# Fitting a nanobody to nitrogen regulatory protein P-II

This site on nitrogen regulatory protein P-II mixes oily side chains with charged ones. A binder has to cover Phe11, Leu56 and Pro57 while accommodating positive Lys9 and Arg85 and negative Asp14 and Glu15. Burying hydrophobic surface generally helps, but burying a charge without a partner is costly.

Target sequence: MKKIEAIIKPFKLDEVKEALQEVGLQGITVTEAKGFGRQKGHTELYRGAEYVVDFLPKVKVEVVLADENAEAVIEAIRNAAQTGRIGDGKIFVSNVEEVIRIRTGETGLDAI

Starting nanobody: EVQLVESGGGLVQAGGSLRLSCVASGIIIEDDIMAWYRQPPGNERDWVATIHDDKLYYADSVKGRFTVSRDNAKNTLYLQMNSLEPEDTATYYCWDDDNYIWGQGTLVTVSS

Backbone model:
Amino acid sequence: MKKIEAIIKPFKLDEVKEALQEVGLQGITVTEAKGFGRQKGHTELYRGAEYVVDFLPKVKVEVVLADENAEAVIEAIRNAAQTGRIGDGKIFVSNVEEVIRIRTGETGLDAI
Amino acid sequence: EVQLVESGGGLVQAGGSLRLSCVASGIIIEDDIMAWYRQPPGNERDWVATIHDDKLYYADSVKGRFTVSRDNAKNTLYLQMNSLEPEDTATYYCWDDDNYIWGQGTLVTVSS
Repeated sequence: MKKIEAIIKPFKLDEVKEALQEVGLQGITVTEAKGFGRQKGHTELYRGAEYVVDFLPKVKVEVVLADENAEAVIEAIRNAAQTGRIGDGKIFVSNVEEVIRIRTGETGLDAI
Repeated sequence: EVQLVESGGGLVQAGGSLRLSCVASGIIIEDDIMAWYRQPPGNERDWVATIHDDKLYYADSVKGRFTVSRDNAKNTLYLQMNSLEPEDTATYYCWDDDNYIWGQGTLVTVSS
């Protein structure tokens, strides 16, 4: 089983959701996140408020799925979330040893 | 000096309308990804709307009520807010995603 975590621009969430529905994926978890971004052209000669880059709002989309579905889902997320600009984010892929449905105690693929 | 300056905020009754403006100086915003965010009192800054080329994006909470637009001749981003609700009370910020610049914010208060 794979866990996919995508950190994306907030305004791309609807396009990512639509793309995931098109590949047959319905269950996702969305988390509000903050990302640190370095702005270009920033100098100490600017007024401080104009160049200070704090954490920016981002969205994390999480899904766990069978290994054979991971490539299609990764491509769907990447295509939907990209703008070609700095800050498009990243997709993290990790192995999941076990999934347990809290309500039923079902495990593995039956718990997804 | 590079800056984004919001205006048009104020006190309005529920069901009312406001139009926010964000005038950019020192940069040209015509080709940038531009956005509005809002920070409700005591809360985090939330995404509201984005304009990227000809595409417009909206948070679910404002769809059908808010319209983002851009006047390239005036180097100005707009947010038309209709059917305002008390939950729309926030400081509204203009954001340039290409240059990573925040405006100073304009306060919108919606009374019941």

Every complex here is a model, and every binding outcome is a prediction drawn from it, with nothing measured. Numbering runs sequentially along each chain and follows no antibody scheme.

A script picks the changes, always in the binder, and the residues they touch are the target's unless noted. Each design is built on and compared with the reference, the best design so far, which stays in place until a replacement is named.

## The Phe11 helix and Leu56

What happens with tyrosine 57 to arginine and asparagine 99 to serine? Tyr57, in CDR2, lies against Phe11 and hydrogen-bonds to Glu15. Asn99, in CDR3, has no lasting contact.

Prediction: computed binding goes down. Arg57 forms a salt bridge with Glu15 but leaves Phe11, apparently a poor trade.

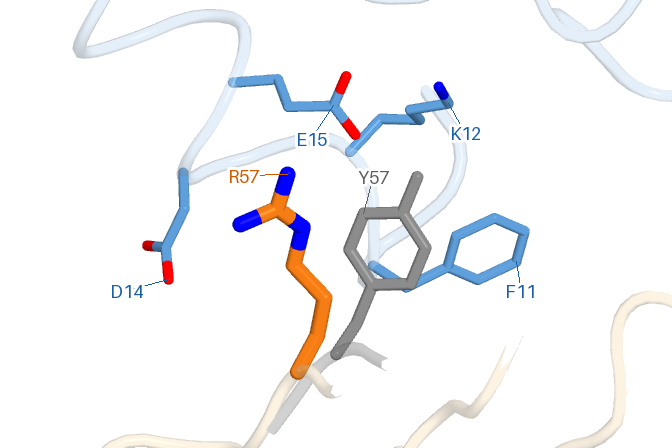
Tyrosine 57 to arginine near target Phe11 and Glu15, with the old side chain gray, the new one orange and target residues blue. Here and below, any dashes link polar atoms that lie close in one sampled model; the text counts only contacts that most of the models share.

How about histidine 52 to tryptophan and tryptophan 95 to proline? His52 (CDR2) rests on Thr83, and Trp95 (CDR3) on Leu56.

Prediction: this is expected to be a stronger binder, and it becomes the reference. The binder shifts, Trp52 spans Phe11, Lys12 and Thr83, and Pro95 keeps Leu56. The larger ring plausibly helps, though neither change is tested alone.

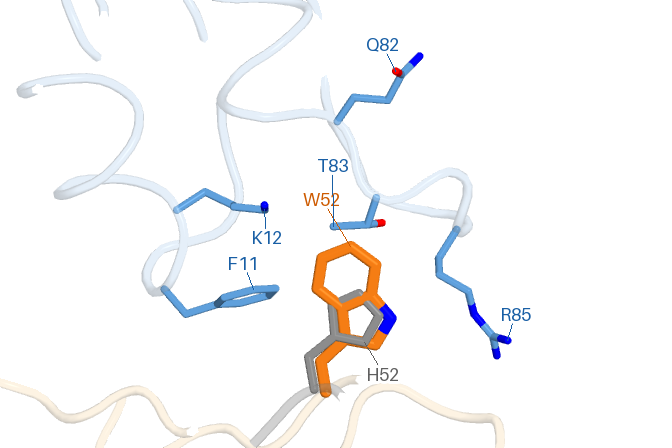
Histidine 52 to tryptophan near target Phe11, Lys12 and Thr83.

## Arg85 and Lys9

What follows from aspartate 32 to threonine, isoleucine 33 to valine and aspartate 98 to asparagine? Asp32 (CDR1) and Asp98 (CDR3) both pair with Arg85. Ile33 (CDR1) contacts Phe11, Thr83 and Arg85.

Prediction: computed binding goes down sharply. Asn98 still touches Arg85 and hydrogen-bonds to Lys9, but both Arg85 salt bridges vanish and Val33 falls short of it. The arginine is probably left poorly partnered.

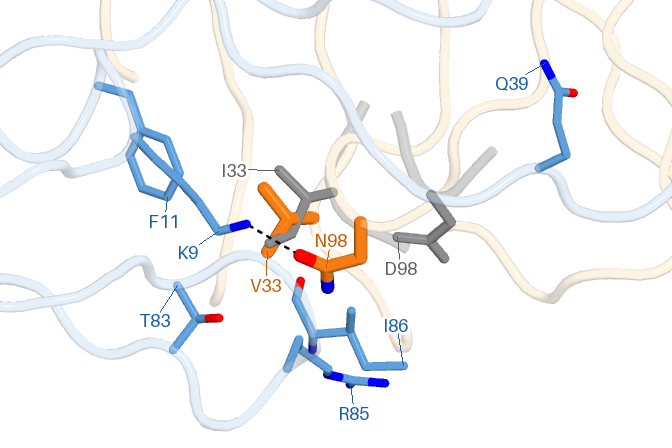
Isoleucine 33 to valine and aspartate 98 to asparagine near target Lys9, Phe11 and Arg85.

What about threonine 50 to serine, proline 95 to isoleucine and aspartate 97 to tyrosine? Thr50 (CDR2) touches Phe11 and Pro95 touches Leu56. Asp97 (CDR3) meets Leu56 and pairs with Lys9.

Prediction: the predicted effect is strongly negative. Ser50 and Ile95 keep their partners, while Tyr97 lies on Pro10 and Leu56. Salt bridges to Lys9, Lys34 and Asp54 disappear as the binder moves, which may explain the drop.

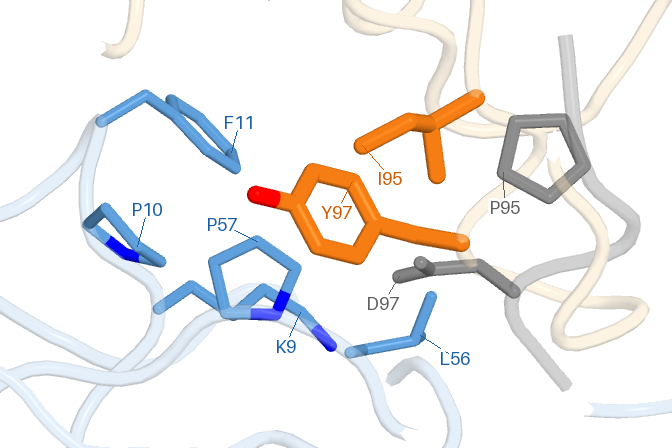
Aspartate 97 to tyrosine and proline 95 to isoleucine near target Lys9, Pro10 and Leu56.

## Around Phe11

How does the binder take threonine 50 to tryptophan, tryptophan 52 to tyrosine and tyrosine 57 to phenylalanine? All three old residues touch Phe11.

Prediction: it is far less likely to bind, by the model, which finds no reliable placement. Tryptophan may be too bulky at 50.

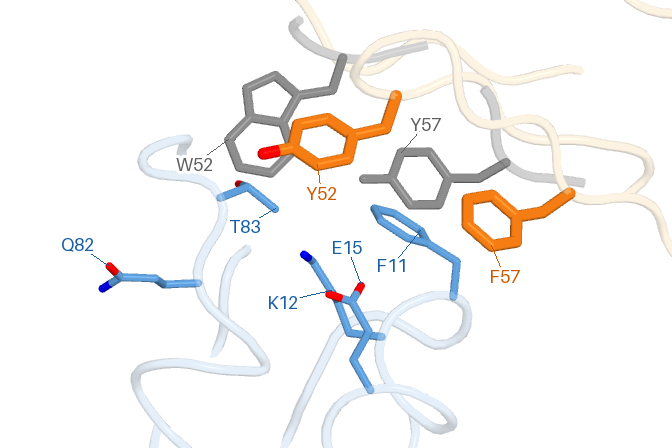
Tryptophan 52 to tyrosine and tyrosine 57 to phenylalanine near target Phe11 and Thr83.

And aspartate 32 to tryptophan, isoleucine 33 to leucine and proline 95 to arginine? Asp32 pairs with Arg85, Ile33 contacts Phe11, Thr83 and Arg85, and Pro95 meets Leu56.

Prediction: a much weaker binder is expected, with no dependable arrangement. A charge beside oily Leu56 is one possible cause.

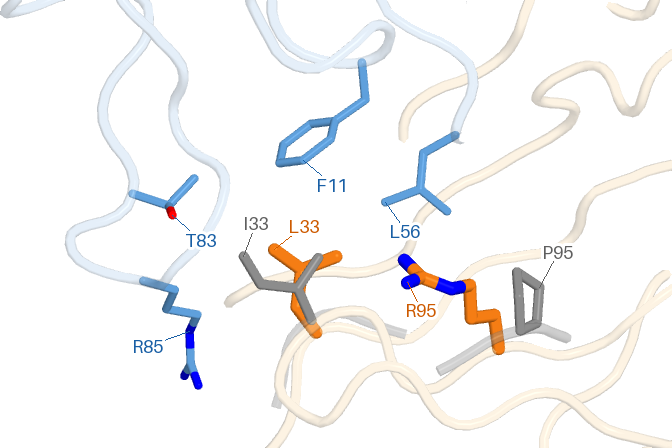
Isoleucine 33 to leucine and proline 95 to arginine near target Phe11, Leu56 and Arg85.

## CDR3 and its neighbors

What comes of aspartate 97 to glutamate, aspartate 98 to leucine and tyrosine 100 to tryptophan? The aspartates pair with Lys9 and Arg85 respectively. Tyr100 (CDR3) lies on Phe36, Gly37 and Leu56, and hydrogen-bonds to the backbone of Gly37 and Asp54.

Prediction: computed binding goes down steeply. Glu97 keeps Lys9, but Leu98 only grazes Arg85, and Trp100 settles on Gln39 and Leu56 without those hydrogen bonds. The polar losses probably add up.

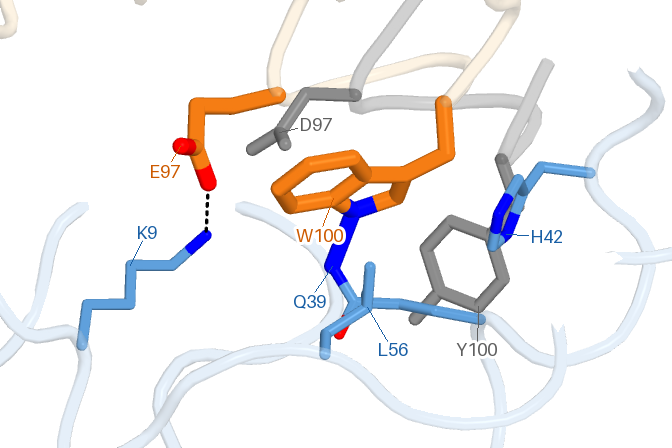
Tyrosine 100 to tryptophan and aspartate 97 to glutamate near target Lys9, Gln39 and Leu56, with the old binder laid onto the new pose.

What about isoleucine 33 to leucine, tyrosine 57 to phenylalanine and aspartate 98 to phenylalanine? Ile33 and Tyr57 share Phe11, and Asp98 pairs with Arg85.

Prediction: computed binding is about unchanged, and the reference stays. Leu33 and Phe57 preserve their contacts, while Phe98 lies against Arg85 and Ile86. The ring's packing may offset the lost salt bridges to Arg85 and Lys9.

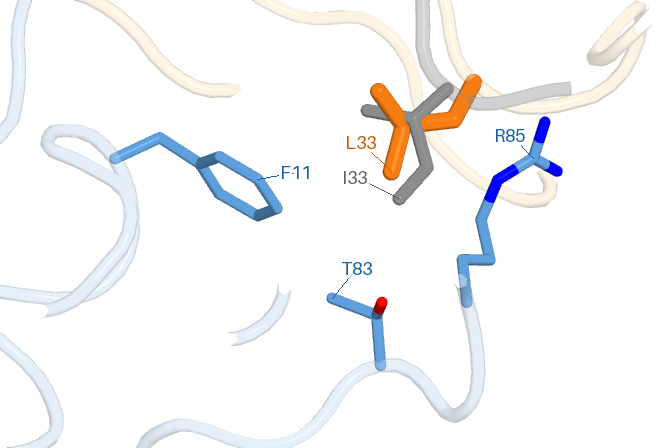
Isoleucine 33 to leucine near target Phe11, Thr83 and Arg85.

What follows from tyrosine 57 to aspartate, aspartate 97 to glycine and tyrosine 100 to tryptophan? The old residues contact Phe11, Lys9 and Leu56 respectively.

Prediction: the model finds binding far less likely and cannot place the binder with confidence. Plausibly, Asp57 is repelled by target Asp14 and Glu15 while Lys9 loses its partner.

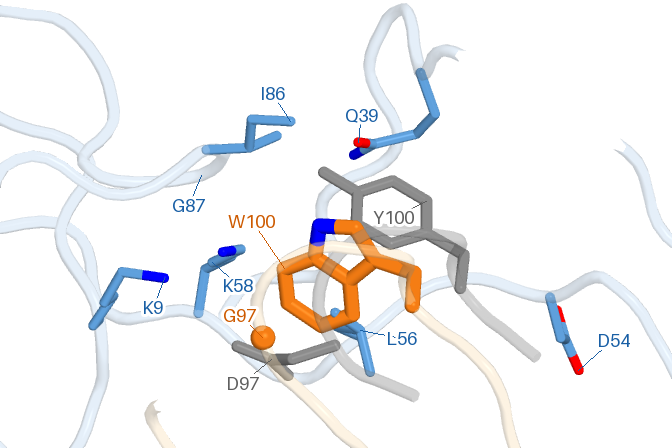
Tyrosine 100 to tryptophan and aspartate 97 to glycine near target Lys9 and Leu56, with the variant laid onto the earlier pose.

How about proline 95 to tryptophan, asparagine 99 to lysine and tyrosine 100 to glutamate? Pro95 and Tyr100 share Leu56, while Asn99 skims the loop around target Lys40.

Prediction: computed binding goes up, making this the reference. In a shifted pose, the restored Trp95 covers Leu56 and Pro57, Glu100 lies on Leu56 and Ile86, and Lys99 has no stable partner. Broader hydrophobic cover may help, but no change can take sole credit.

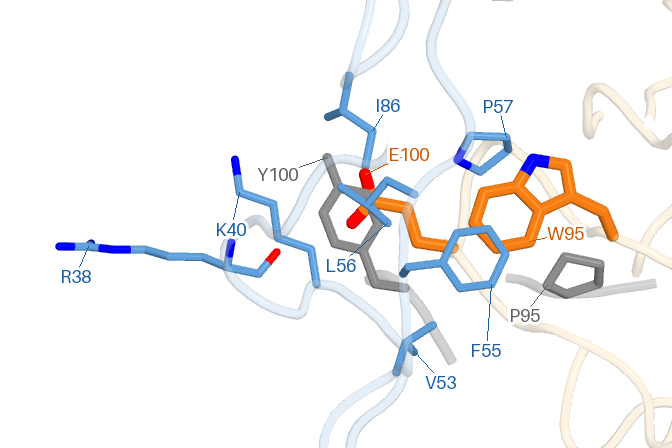
Tyrosine 100 to glutamate and proline 95 to tryptophan near target Leu56, Pro57 and Ile86.

## Phe11, Thr83 and Ile86

What happens with isoleucine 33 to leucine, threonine 50 to arginine and tyrosine 57 to threonine? Each old residue touches Phe11.

Prediction: the predicted effect is severely negative, with no trustworthy pose. Leu33 appeared earlier without net harm, so crowding by Arg50 or the missing ring at 57 seems likelier.

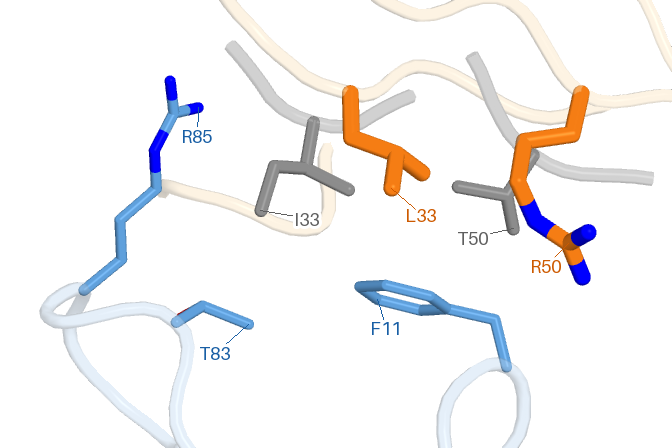
Isoleucine 33 to leucine and threonine 50 to arginine near target Phe11, Thr83 and Arg85.

And tryptophan 52 to tyrosine, tyrosine 57 to glutamate and glutamate 100 to aspartate? Trp52 covers Phe11 and Thr83, Tyr57 meets Phe11, and Glu100 touches Leu56 and Ile86.

Prediction: this is expected to be a much weaker binder. Tyr52 loses Thr83, Asp100 loses Ile86, and Glu57 sits near Asp14 and Glu15. Thinner packing and repulsion probably combine.

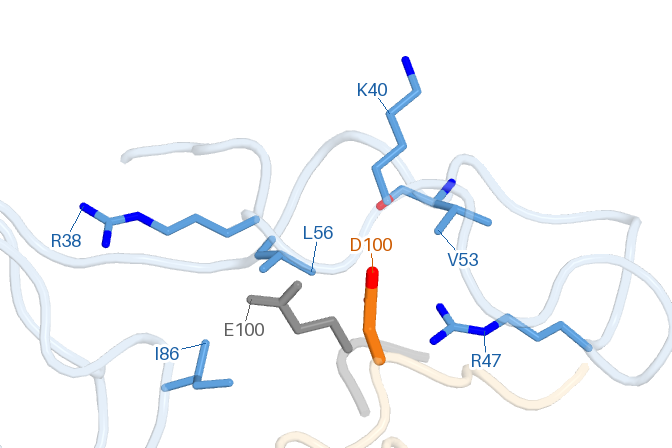
Glutamate 100 to aspartate near target Leu56 and Ile86.

What about tryptophan 52 to glutamine and isoleucine 101 to leucine? Trp52 covers Phe11 and Thr83, while Ile101 (CDR3) has no regular contact.

Prediction: computed binding goes down. Gln52 only brushes those residues and Leu101 remains unengaged, which points to the loss of the ring.

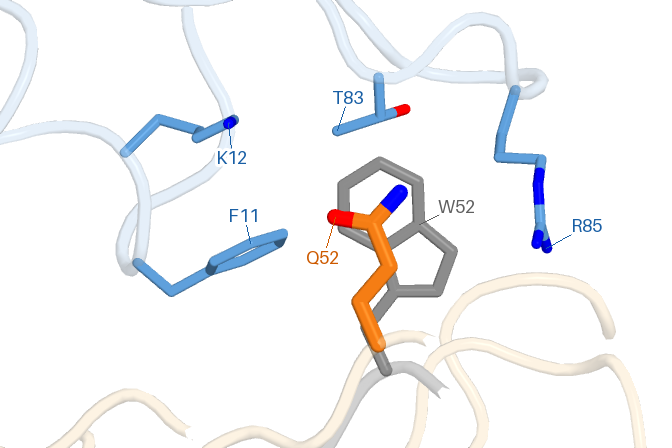
Tryptophan 52 to glutamine near target Phe11 and Thr83.

What comes of tyrosine 57 to methionine, glutamate 100 to glutamine and isoleucine 101 to histidine? Tyr57 touches Phe11, Glu100 touches Leu56 and Ile86, and Ile101 is unengaged.

Prediction: the model expects a weaker binder. Met57 keeps Phe11, and Gln100 and His101 reach Lys40. However, the binder shifts and its Trp52 leaves Phe11, perhaps outweighing the gains.

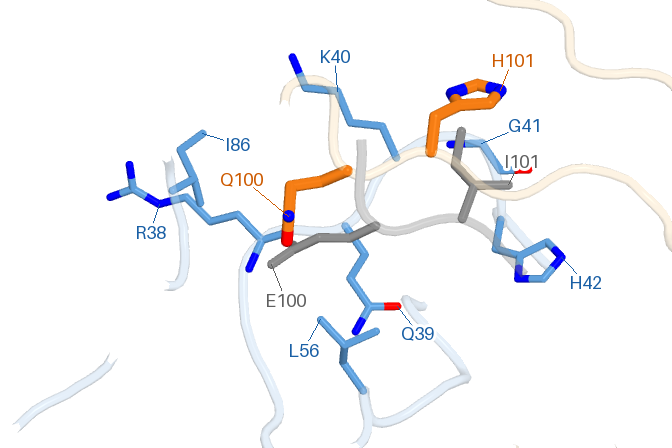
Glutamate 100 to glutamine and isoleucine 101 to histidine near target Lys40, Gly41 and Ile86.

## The Arg85 loop

How do tyrosine 57 to isoleucine and aspartate 98 to asparagine fare? Tyr57 meets Phe11, and Asp98 both lies against Arg85 and pairs with its charge.

Prediction: the predicted effect is strongly negative. Both new residues keep touching their partners, but the salt bridge goes, as do binder contacts with Phe55 and Pro57. Matching aspartate's shape seems insufficient.

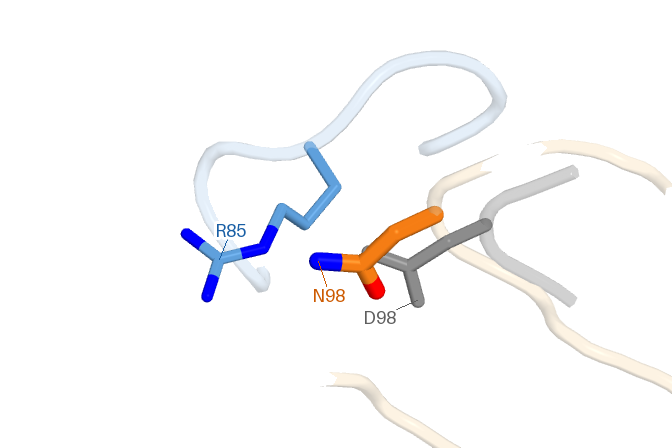
Aspartate 98 to asparagine beside target Arg85.

What about aspartate 98 to leucine and isoleucine 101 to phenylalanine? Asp98 pairs with Arg85, and Ile101 has no partner.

Prediction: computed binding goes down a long way. Leu98 hardly reaches Arg85 and Phe101 finds no lasting contact, so the lost salt bridge is the likely cause.

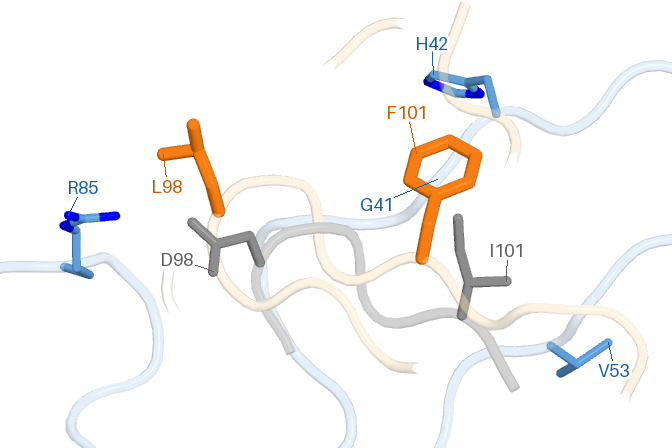
Aspartate 98 to leucine and isoleucine 101 to phenylalanine near target Gly41, His42 and Arg85.

And aspartate 31 to tyrosine, tyrosine 57 to leucine and aspartate 98 to serine? Asp31 (CDR1) makes a backbone hydrogen bond to Arg85, Tyr57 meets Phe11, and Asp98 pairs with Arg85.

Prediction: binding is far less likely, by the model. Tyr31 and Leu57 keep their contacts, but binder Trp52 loses Phe11. Ser98 hydrogen-bonds to Arg85, probably a poor substitute for a charge.

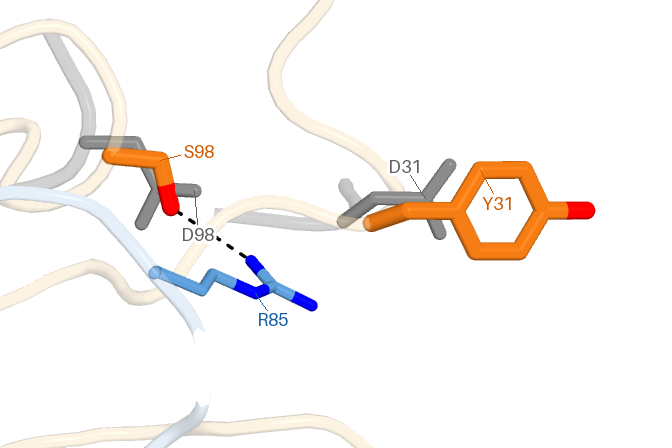
Aspartate 98 to serine and aspartate 31 to tyrosine beside target Arg85.

What follows from aspartate 32 to asparagine, tyrosine 57 to tryptophan and aspartate 98 to glycine? Asp32 now only skims Arg85, Tyr57 meets Phe11, and Asp98 pairs with Arg85.

Prediction: a weaker binder is expected. Asn32 still skims Arg85 and Gly98 loses it. Trp57 touches Phe11 and hydrogen-bonds to Glu15, which may soften the loss.

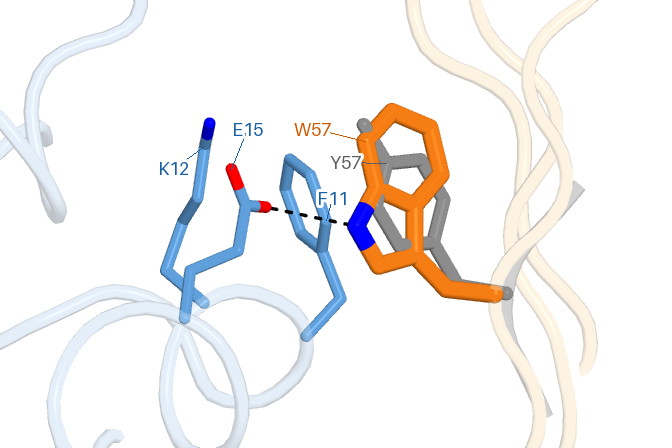
Tyrosine 57 to tryptophan near target Phe11 and Glu15.

What about isoleucine 33 to aspartate, tyrosine 57 to lysine and aspartate 98 to leucine? Ile33 and Tyr57 flank Phe11, and Asp98 pairs with Arg85.

Prediction: computed binding goes down heavily, and no credible pose emerges. Charges now replace two of Phe11's hydrophobic partners, probably at a high cost.

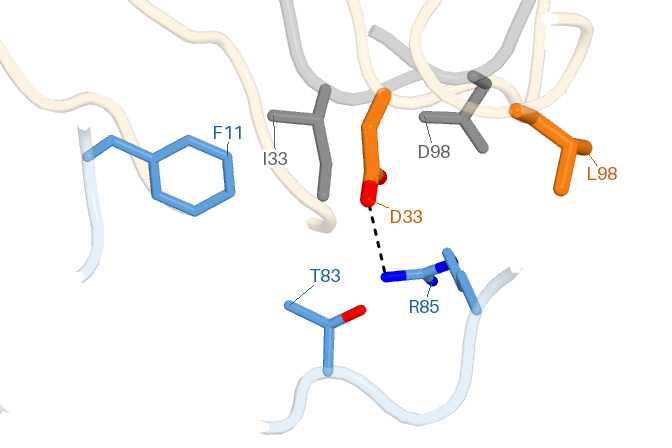
Isoleucine 33 to aspartate and aspartate 98 to leucine near target Phe11, Thr83 and Arg85.

## The whole interface

The best design carries histidine 52 to tryptophan, asparagine 99 to lysine and tyrosine 100 to glutamate, with position 95 back at tryptophan. It is expected to be a much stronger binder than the start, and its interface is modeled with confidence.

Final nanobody: EVQLVESGGGLVQAGGSLRLSCVASGIIIEDDIMAWYRQPPGNERDWVATIWDDKLYYADSVKGRFTVSRDNAKNTLYLQMNSLEPEDTATYYCWDDDKEIWGQGTLVTVSS

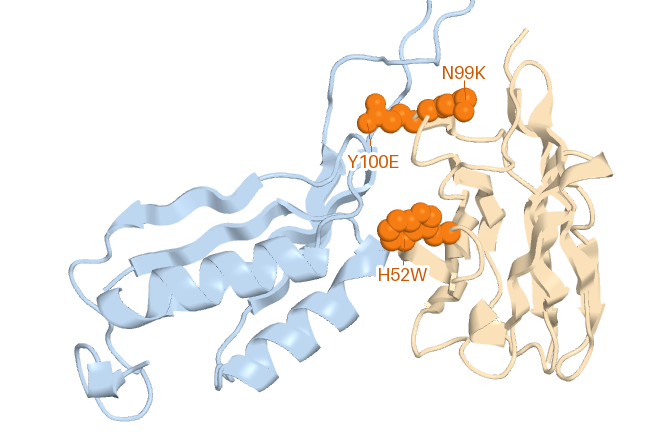
The final complex, with the target pale blue, the binder pale orange and side chains that differ from the start as orange spheres.

Because changes came in groups, preferences at single positions are inferences. The predictions favor enclosing target Phe11 with binder Ile33, framework Trp47, a compact Thr50, a broad Trp52 and an aromatic ring at 57. They favor covering target Phe55, Leu56 and Pro57 with binder Trp95 and Trp102, while Glu100 reaches between Leu56 and Ile86.

For the target's positive charges, the predictions favor Asp97 against Lys9 and Asp98 against Arg85, with phenylalanine a possible alternative at 98. They disfavor bulk at 50, smaller side chains at 52, charges at 33 or 57, and small neutral or aliphatic replacements for Asp98.